The target is a putative pterin-4-alpha-carbinolamine dehydratase from Streptomyces solincola.

Target sequence: MGTLAADEVRHRLETMPGWVSDGAGLSKVFRSESFDMSIDFVVAVAELCVEANHHPDLHVRDKRLVTVVFRTRRYGSVTAVDFDLARRVDALFHRMNAI

Starting nanobody, numbered sequentially along the chain: QVQLQESGGGLVQAGGSLRLSCAASGSISRFIFVGWYRQAPGKQRELVAHSFVVGATKYADSVKGRFTISRDNAKNTVYLQMNSLKPEDTAVYYCNALSIPPSSRLPDYWGQGTQVTVSS

Modelled complex:
């Protein structure tokens, strides 16, 4: 798995509102309508990431705030897989909230 | 490879009730959500209700308080209880499910639809 150069990371982030990089990972805070929706979102993200064999940090706080963090700790840099999963998480959140 | 089959539609007078059923060929507990859409003649298909895997539900504003979605995992069936029906609820109702993708896609599954007609 290859890490991405800083310029490539910045370029990819241009099309991904709300995702931020600290150079070692990608993170975004999602605001759900309710605690129940937060839990359903966490479960859906977990299932997605288990299928991809790439495990995020997931934090639920204040009932409605879900933080999703992707990183590859061994090399301390963002990978193409991190971006692919982040885009899929966005699509998942959008689909779940399409009412 | 999932198949969804709706039933329970029909003709009903305004103020009446119907219960729609959607039988799934696979376990509905493995979908991110299952739910109902409807489409009236000449209109775009609209979301009616979703039931999510852990238990959250969402409803269109036009049906809140009148419609209730539920699921029976043992029967692989999702239901839509429709009370206080109005002529504007007349539409073809479709069962829908969003599965967890094997890699990079979130495929939707759709039923064939069941007609609901509410007369005044």
């Amino acid at each position: 798995m290859g890490t991405l150069a800083a310029d490539e990371v910045r370029h990819r982030l241009e099309t991904m509102p709300g995702w931020v990089s600290d150079g070692a990972g990608l993170s975004k805070v999602f605001r759900s309508e309710s605690f129940d929706m937060s839990i359903d979102f966490v479960v859906a993200v977990a299932e997605l990431c288990v299928e991809a064999n790439h495990h995020p940090d997931l934090h639920v706080r204040d009932k409605r705030l879900v933080t999703v963090v992707f990183r590859t700790r061994r090399y301390g840099s963002v990978t193409a897989v991190d971006f692919d999963l982040a885009r899929r998480v966005d699509a998942l959140f959008h689909r779940m909230n399409a009412i | 490879q999932v198949q969804l089959q709706e039933s329970g539609g029909g003709l009903v007078q305004a103020g009446g009730s119907l219960r729609l059923s959607c039988a799934a060929s696979g376990s509905i507990s493995r979908f991110i959500f299952v739910g109902w859409y409807r489409q009236a003649p000449g209109k775009q298909r609209e979301l009616v209700a979703h039931s999510f895997v852990v238990g959250a539900t969402k409803y269109a504003d036009s049906v809140k308080g009148r419609f209730t979605i539920s699921r029976d995992n043992a029967k692989n069936t999702v239901y839509l209880q429709m009370n206080s029906l109005k002529p504007e609820d007349t539409a073809v109702y479709y069962c829908n499910a969003l599965s967890i993708p094997p890699s990079s896609r979130l495929p939707d599954y759709w039923g064939q639809g069941t007609q609901v007609t509410v007369s005044s």

All structures here are modelled, and every effect on binding is predicted from them rather than measured.

The first variant makes the swap S104G in the binder's CDR3 and is expected to enhance affinity. Serine only grazes target R88, whereas glycine hydrogen-bonds to it through the backbone. Losing the side chain plausibly lets the loop turn a carbonyl toward the arginine. This variant becomes the incumbent, the best design so far and the base for further swaps.

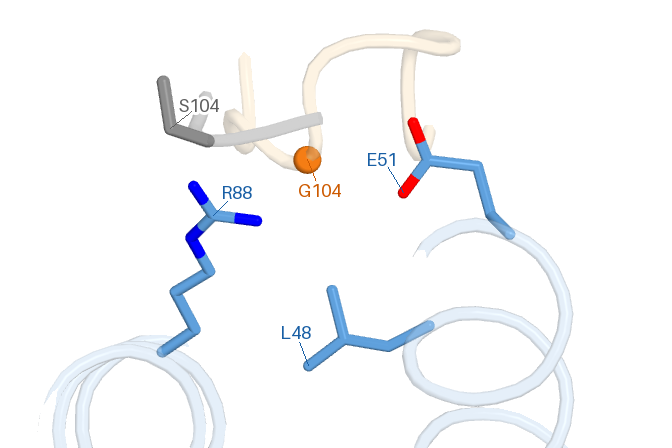
S104G beside target L48, E51 and R88, with the old side chain gray, the new one orange and target residues blue. Throughout, dashed lines are the polar contacts of just the one model drawn; the description keeps to bonds found in a majority of the models.

P101G, in the same loop, also ranks higher and is kept. Neither proline nor glycine does more than brush target E51, but neighboring binder I100 now rests against that glutamate, and binder N96 regains a hydrogen bond to target R95. The benefit seems indirect: without the proline ring, the loop may settle more easily.

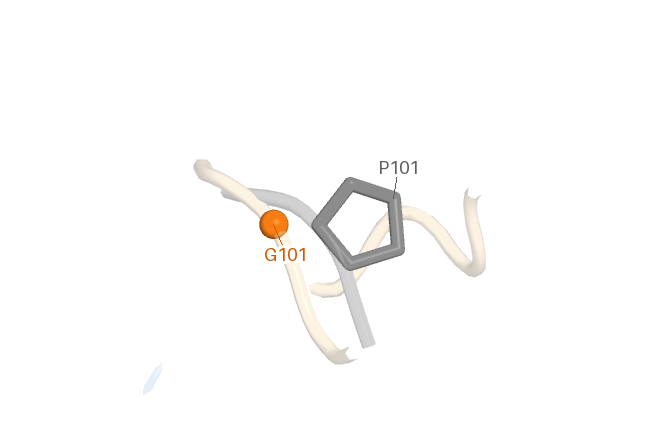
P101G, with no target residue close enough to draw.

Pairing V54T in CDR2 with R105G in CDR3 leaves predicted affinity about the same, so the incumbent stays. Threonine adds a hydrogen bond to target D40 and trades contact with target V43 for D36 and I39. However, binder G55 and A56 lose their backbone bonds to D40, which may cancel the benefit. Position 105 remains marginal to target R88.

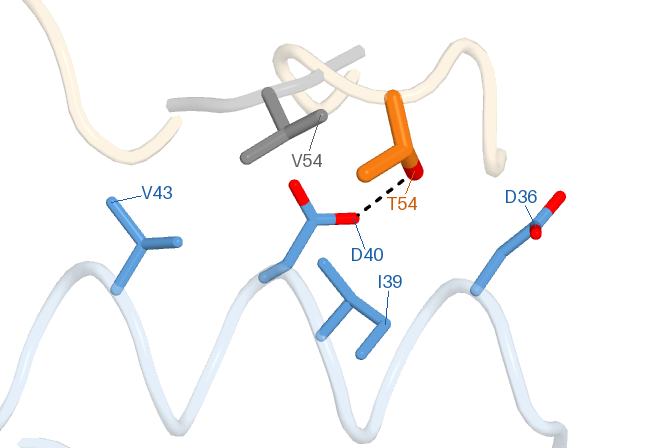
V54T among target D36, I39, D40 and V43.

The reversal G104S brings a predicted loss. The backbone bond to target R88 disappears, and binder F33, N96 and I100 lose contacts with target M96, R95 and E47, respectively. Glycine is thus favored over serine at 104 whether position 101 holds proline or glycine.

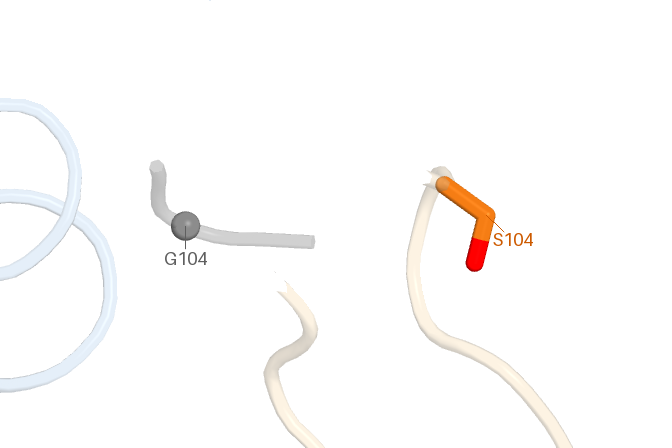
G104S, with the old binder laid onto the new pose and no target residue close enough to draw.

A variant combining V53P and G101P ranks far lower than the incumbent. Binder V53 makes a backbone hydrogen bond to target D40, and proline, having no amide hydrogen to donate, loses it. Binder V54 also leaves target V43. Since the second swap undoes an earlier gain, both prolines may contribute.

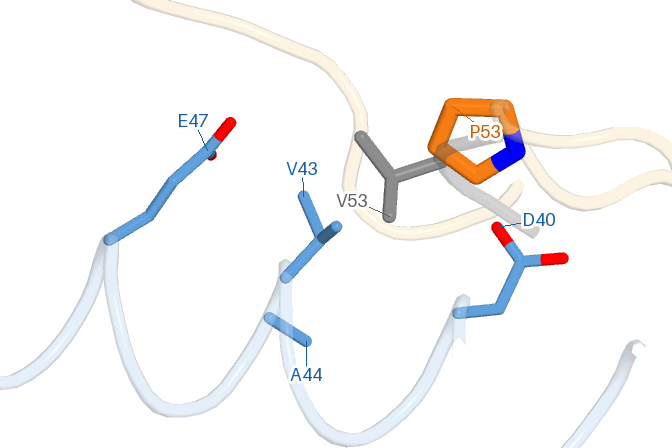
V53P near target D40, V43, A44 and E47.

P102G with G104V gives a large predicted loss, and the variant cannot be placed reliably on the target. In the incumbent, P102 skims target E51 and G104 bonds to target R88, but their replacements' contacts are unknown. A branched valine may resist the backbone shape that glycine allows, although neither swap is tested alone.

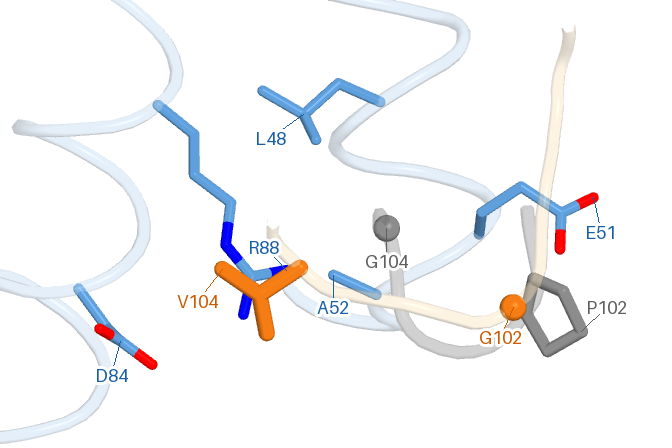
G104V and P102G laid onto the earlier design's pose, near target L48, E51, A52, D84 and R88.

F33Y, in CDR1, ranks about level and is not adopted. Phenylalanine lies against target R95 and M96, while tyrosine makes only glancing contact with them. Binder N96 and G104 lose their hydrogen bonds to the target, and binder A56 gains contact with target D40. These changes do not readily explain the neutral outcome.

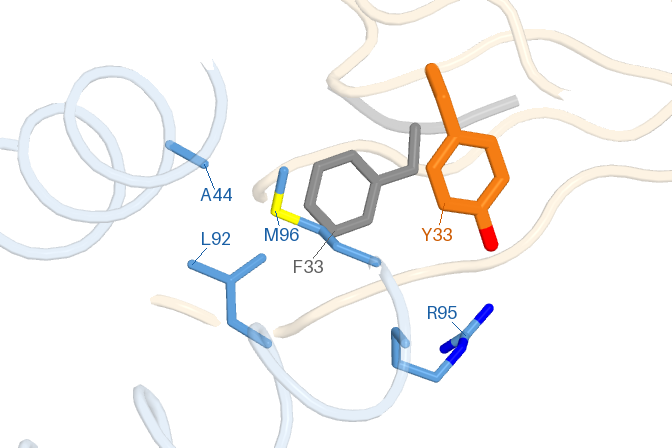
F33Y beside target A44, L92, R95 and M96.

Together, V54Y and G55S are expected to reduce affinity sharply. Tyrosine meets target D36 and I39 instead of V43, and serine adds hydrogen bonds to target D40 and the M37 backbone. Meanwhile, binder F52 loses contact with D40, and binder A56 loses both its backbone bond to D40 and its contact with D36. The larger side chains may distort a closely fitted turn at a cost the new bonds cannot repay.

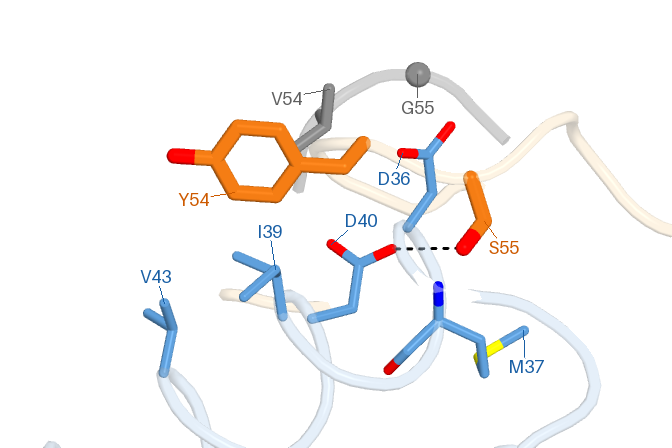
V54Y and G55S near target D36, M37, I39, D40 and V43, with the old binder laid onto the new pose.

The CDR3 pair N96L and I100K also ranks far lower. Leucine cannot reproduce the asparagine's hydrogen bond to target R95. Isoleucine lies across target E47, L48 and E51, whereas lysine hardly reaches E47, and binder F33 parts from target R95 and M96. Despite its glutamates, this patch may prefer a nonpolar partner for L48 and the acids' carbon stems, though the loss cannot be assigned to one swap.

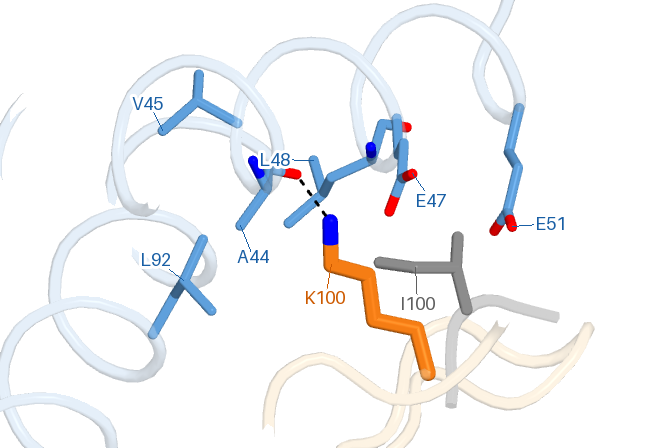
I100K among target A44, V45, E47, L48, E51 and L92.

A56L with Y59K, both in CDR2, yields a predicted loss. Leucine keeps alanine's backbone bond to target D40 and its contact with M37, but leaves D36. Binder F52 also loses M37, perhaps crowded out by the leucine. At 59, lysine gives up the tyrosine's faint contact with target I99, so either swap could be responsible.

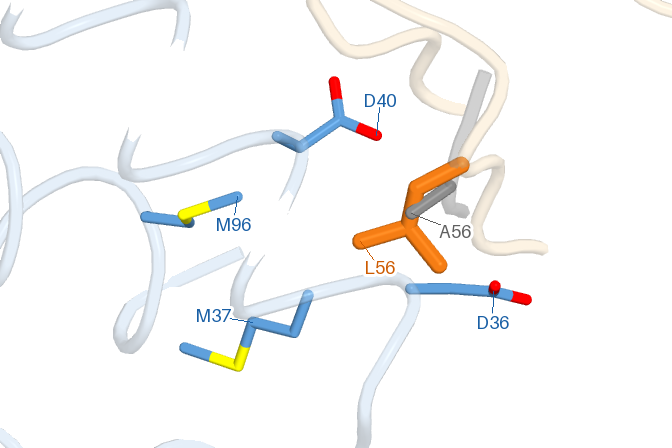
A56L beside target D36, M37, D40 and M96.

G104D is expected to reduce affinity. An aspartate might seem a natural partner for target R88, yet no salt bridge forms and the glycine's backbone bond is lost, as is the bond from binder N96 to target R95. As with serine, the likely explanation is that backbone freedom matters more here than a polar side chain.

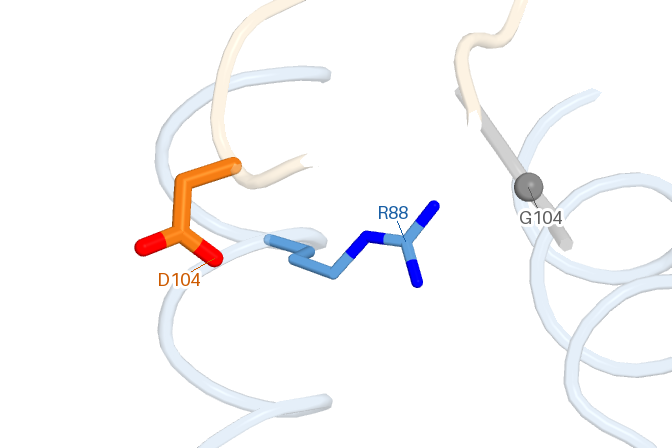
G104D and target R88, with the old binder laid onto the new pose.

The swap G55D ranks lower as well. Its backbone bond to target D40 survives, binder A56 shifts its side-chain contact from target D36 to D40, and binder L106 picks up target R88. The contacts alone show no clear cause. Repulsion between the aspartates, or strain in a turn suited to glycine, could account for the loss.

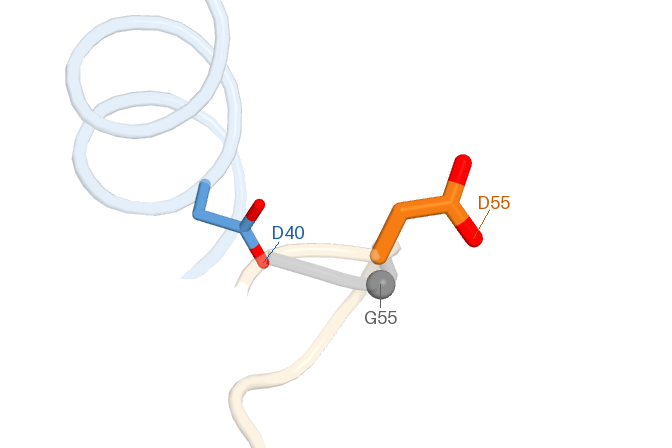
G55D beside target D40.

V53R and S103G together bring a predicted gain and form the new incumbent. Arginine retains the backbone bond to target D40 and reaches target E47 to make a salt bridge. Position 103 bonds to target R88 through its backbone both before and after, while binder K58 gains hydrogen bonds to the backbone of target N97 and A98. The salt bridge is an appealing explanation, but this variant does not separate it from the added loop flexibility.

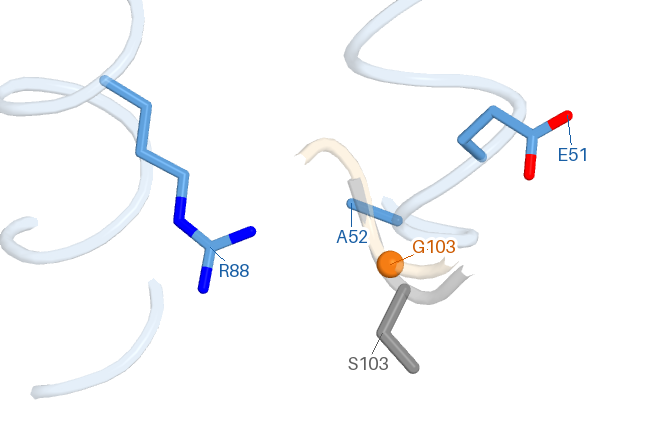
S103G near target E51, A52 and R88.

I32V in CDR1 with D108E in CDR3 ranks higher, and both are carried forward. The smaller valine keeps contact with target A44 and M96 and adds L92, while the longer glutamate preserves the salt bridge to target R95. Binder K58 loses its recent hydrogen bonds, and binder L98 loses contact with R95. A better fit with unchanged chemistry may underlie the gain, though the share of each swap is unknown.

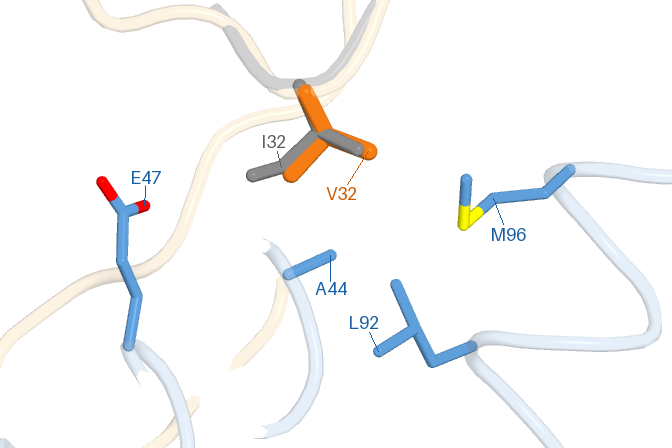
I32V among target A44, E47, L92 and M96.

Combining V34M and S99E produces no appreciable predicted change, and the incumbent stands. Neither position engages the target consistently before or after the swap, so lying within a CDR does not by itself make a residue part of the interface.

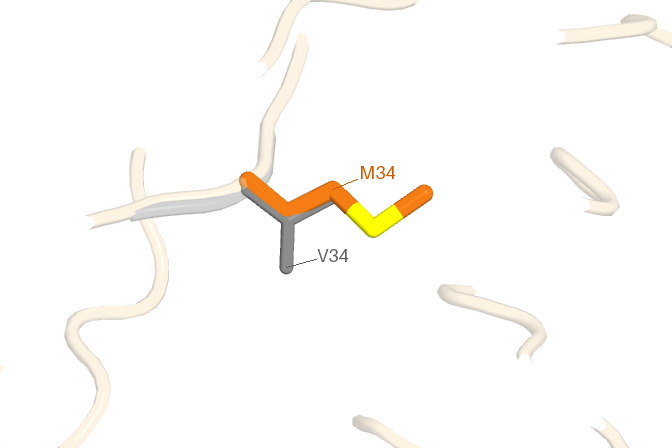
V34M from the variant with S99E, with no target residue close enough to draw.

R30L, in CDR1, ranks about the same and is set aside. The arginine's slight contact with target E47 vanishes, and binder V32 slips away from target L92. A positive charge this peripheral apparently contributes little.

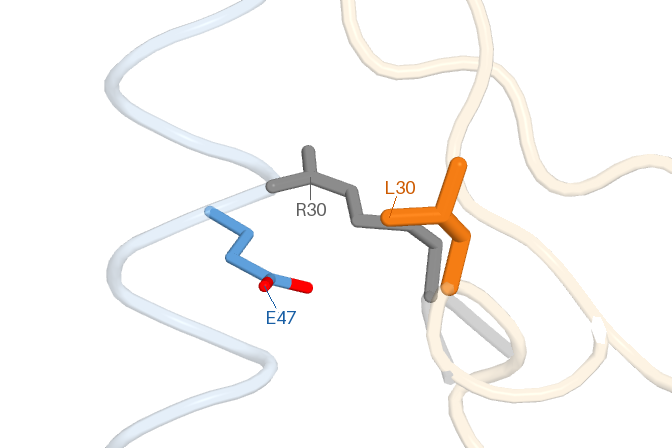
R30L and target E47.

V34M, now paired with T57I, is expected to leave affinity essentially unchanged. Old and new side chains alike lack a stable target contact. Binder K58 recovers its bonds to the backbone of target N97 and A98 without evident benefit, and the incumbent is retained.

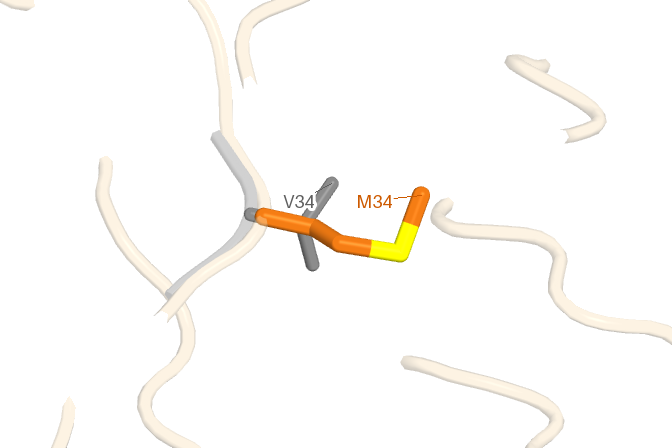
V34M from the variant with T57I, with no target residue near enough to show.

R53Q ranks alongside the incumbent and does not replace it. Glutamine keeps the backbone bond to target D40 and exchanges the salt bridge with target E47 for a hydrogen bond. A positive charge therefore seems unnecessary at 53. The earlier gain from V53R and S103G could reflect a polar group reaching E47, the glycine, or both.

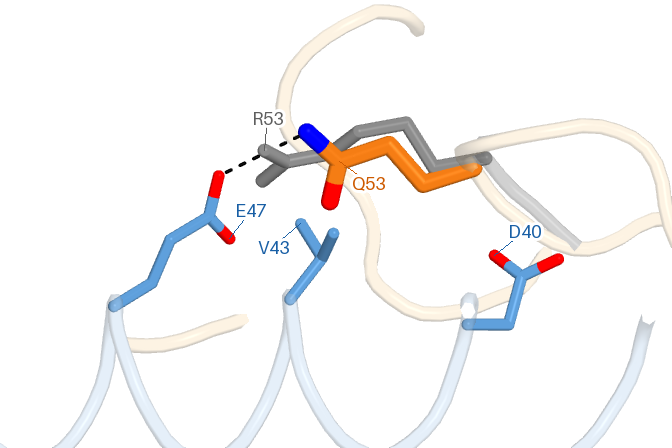
R53Q beside target D40, V43 and E47.

The best design overall carries I32V, V53R, P101G, S103G, S104G and D108E. It ranks far higher than the starting nanobody, and its interface is modelled with confidence.

Final sequence: QVQLQESGGGLVQAGGSLRLSCAASGSISRFVFVGWYRQAPGKQRELVAHSFRVGATKYADSVKGRFTISRDNAKNTVYLQMNSLKPEDTAVYYCNALSIGPGGRLPEYWGQGTQVTVSS

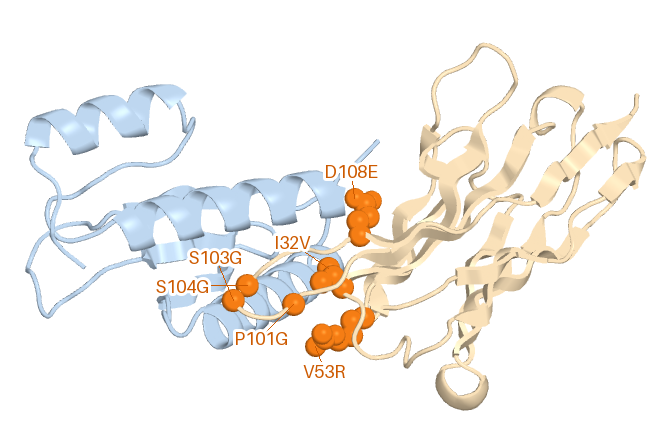
The whole final complex, with the target pale blue, the binder pale orange and side chains that differ from the start as orange spheres.

Against this target, the predictions favor a CDR2 turn that holds target D40 with backbone hydrogen bonds from binder positions 53 to 56. Arginine or glutamine suits 53, where either reaches target E47. Valine or threonine suits 54, and G55 and A56 are best left small, beside an F52 that covers target M37, D40 and M96. Variants that bring proline, an acid or extra bulk at 54 to 56 into this turn rank lower, though only G55D is tested alone.

In CDR3, the predictions favor glycine at 101 and 104, and accommodate it at 103, with the backbone meeting target R88 and E51. Serine and aspartate at 104 are to be avoided, and probably valine too. Nonpolar side chains cover the target's helices: binder V32 meets A44, L92 and M96, binder F33 meets R95 and M96, binder I100 spans A44, E47, L48 and E51, and binder L106 meets L48, A91 and L92.

Around them, the favored design gives target R95 a hydrogen bond from binder Y37 and an acid at 108, and pairs binder K58 with target E33. A nearby opposite charge is not in itself a reason for a swap. The predictions favor added polar contacts only where the backbone bonds and nonpolar fit are preserved.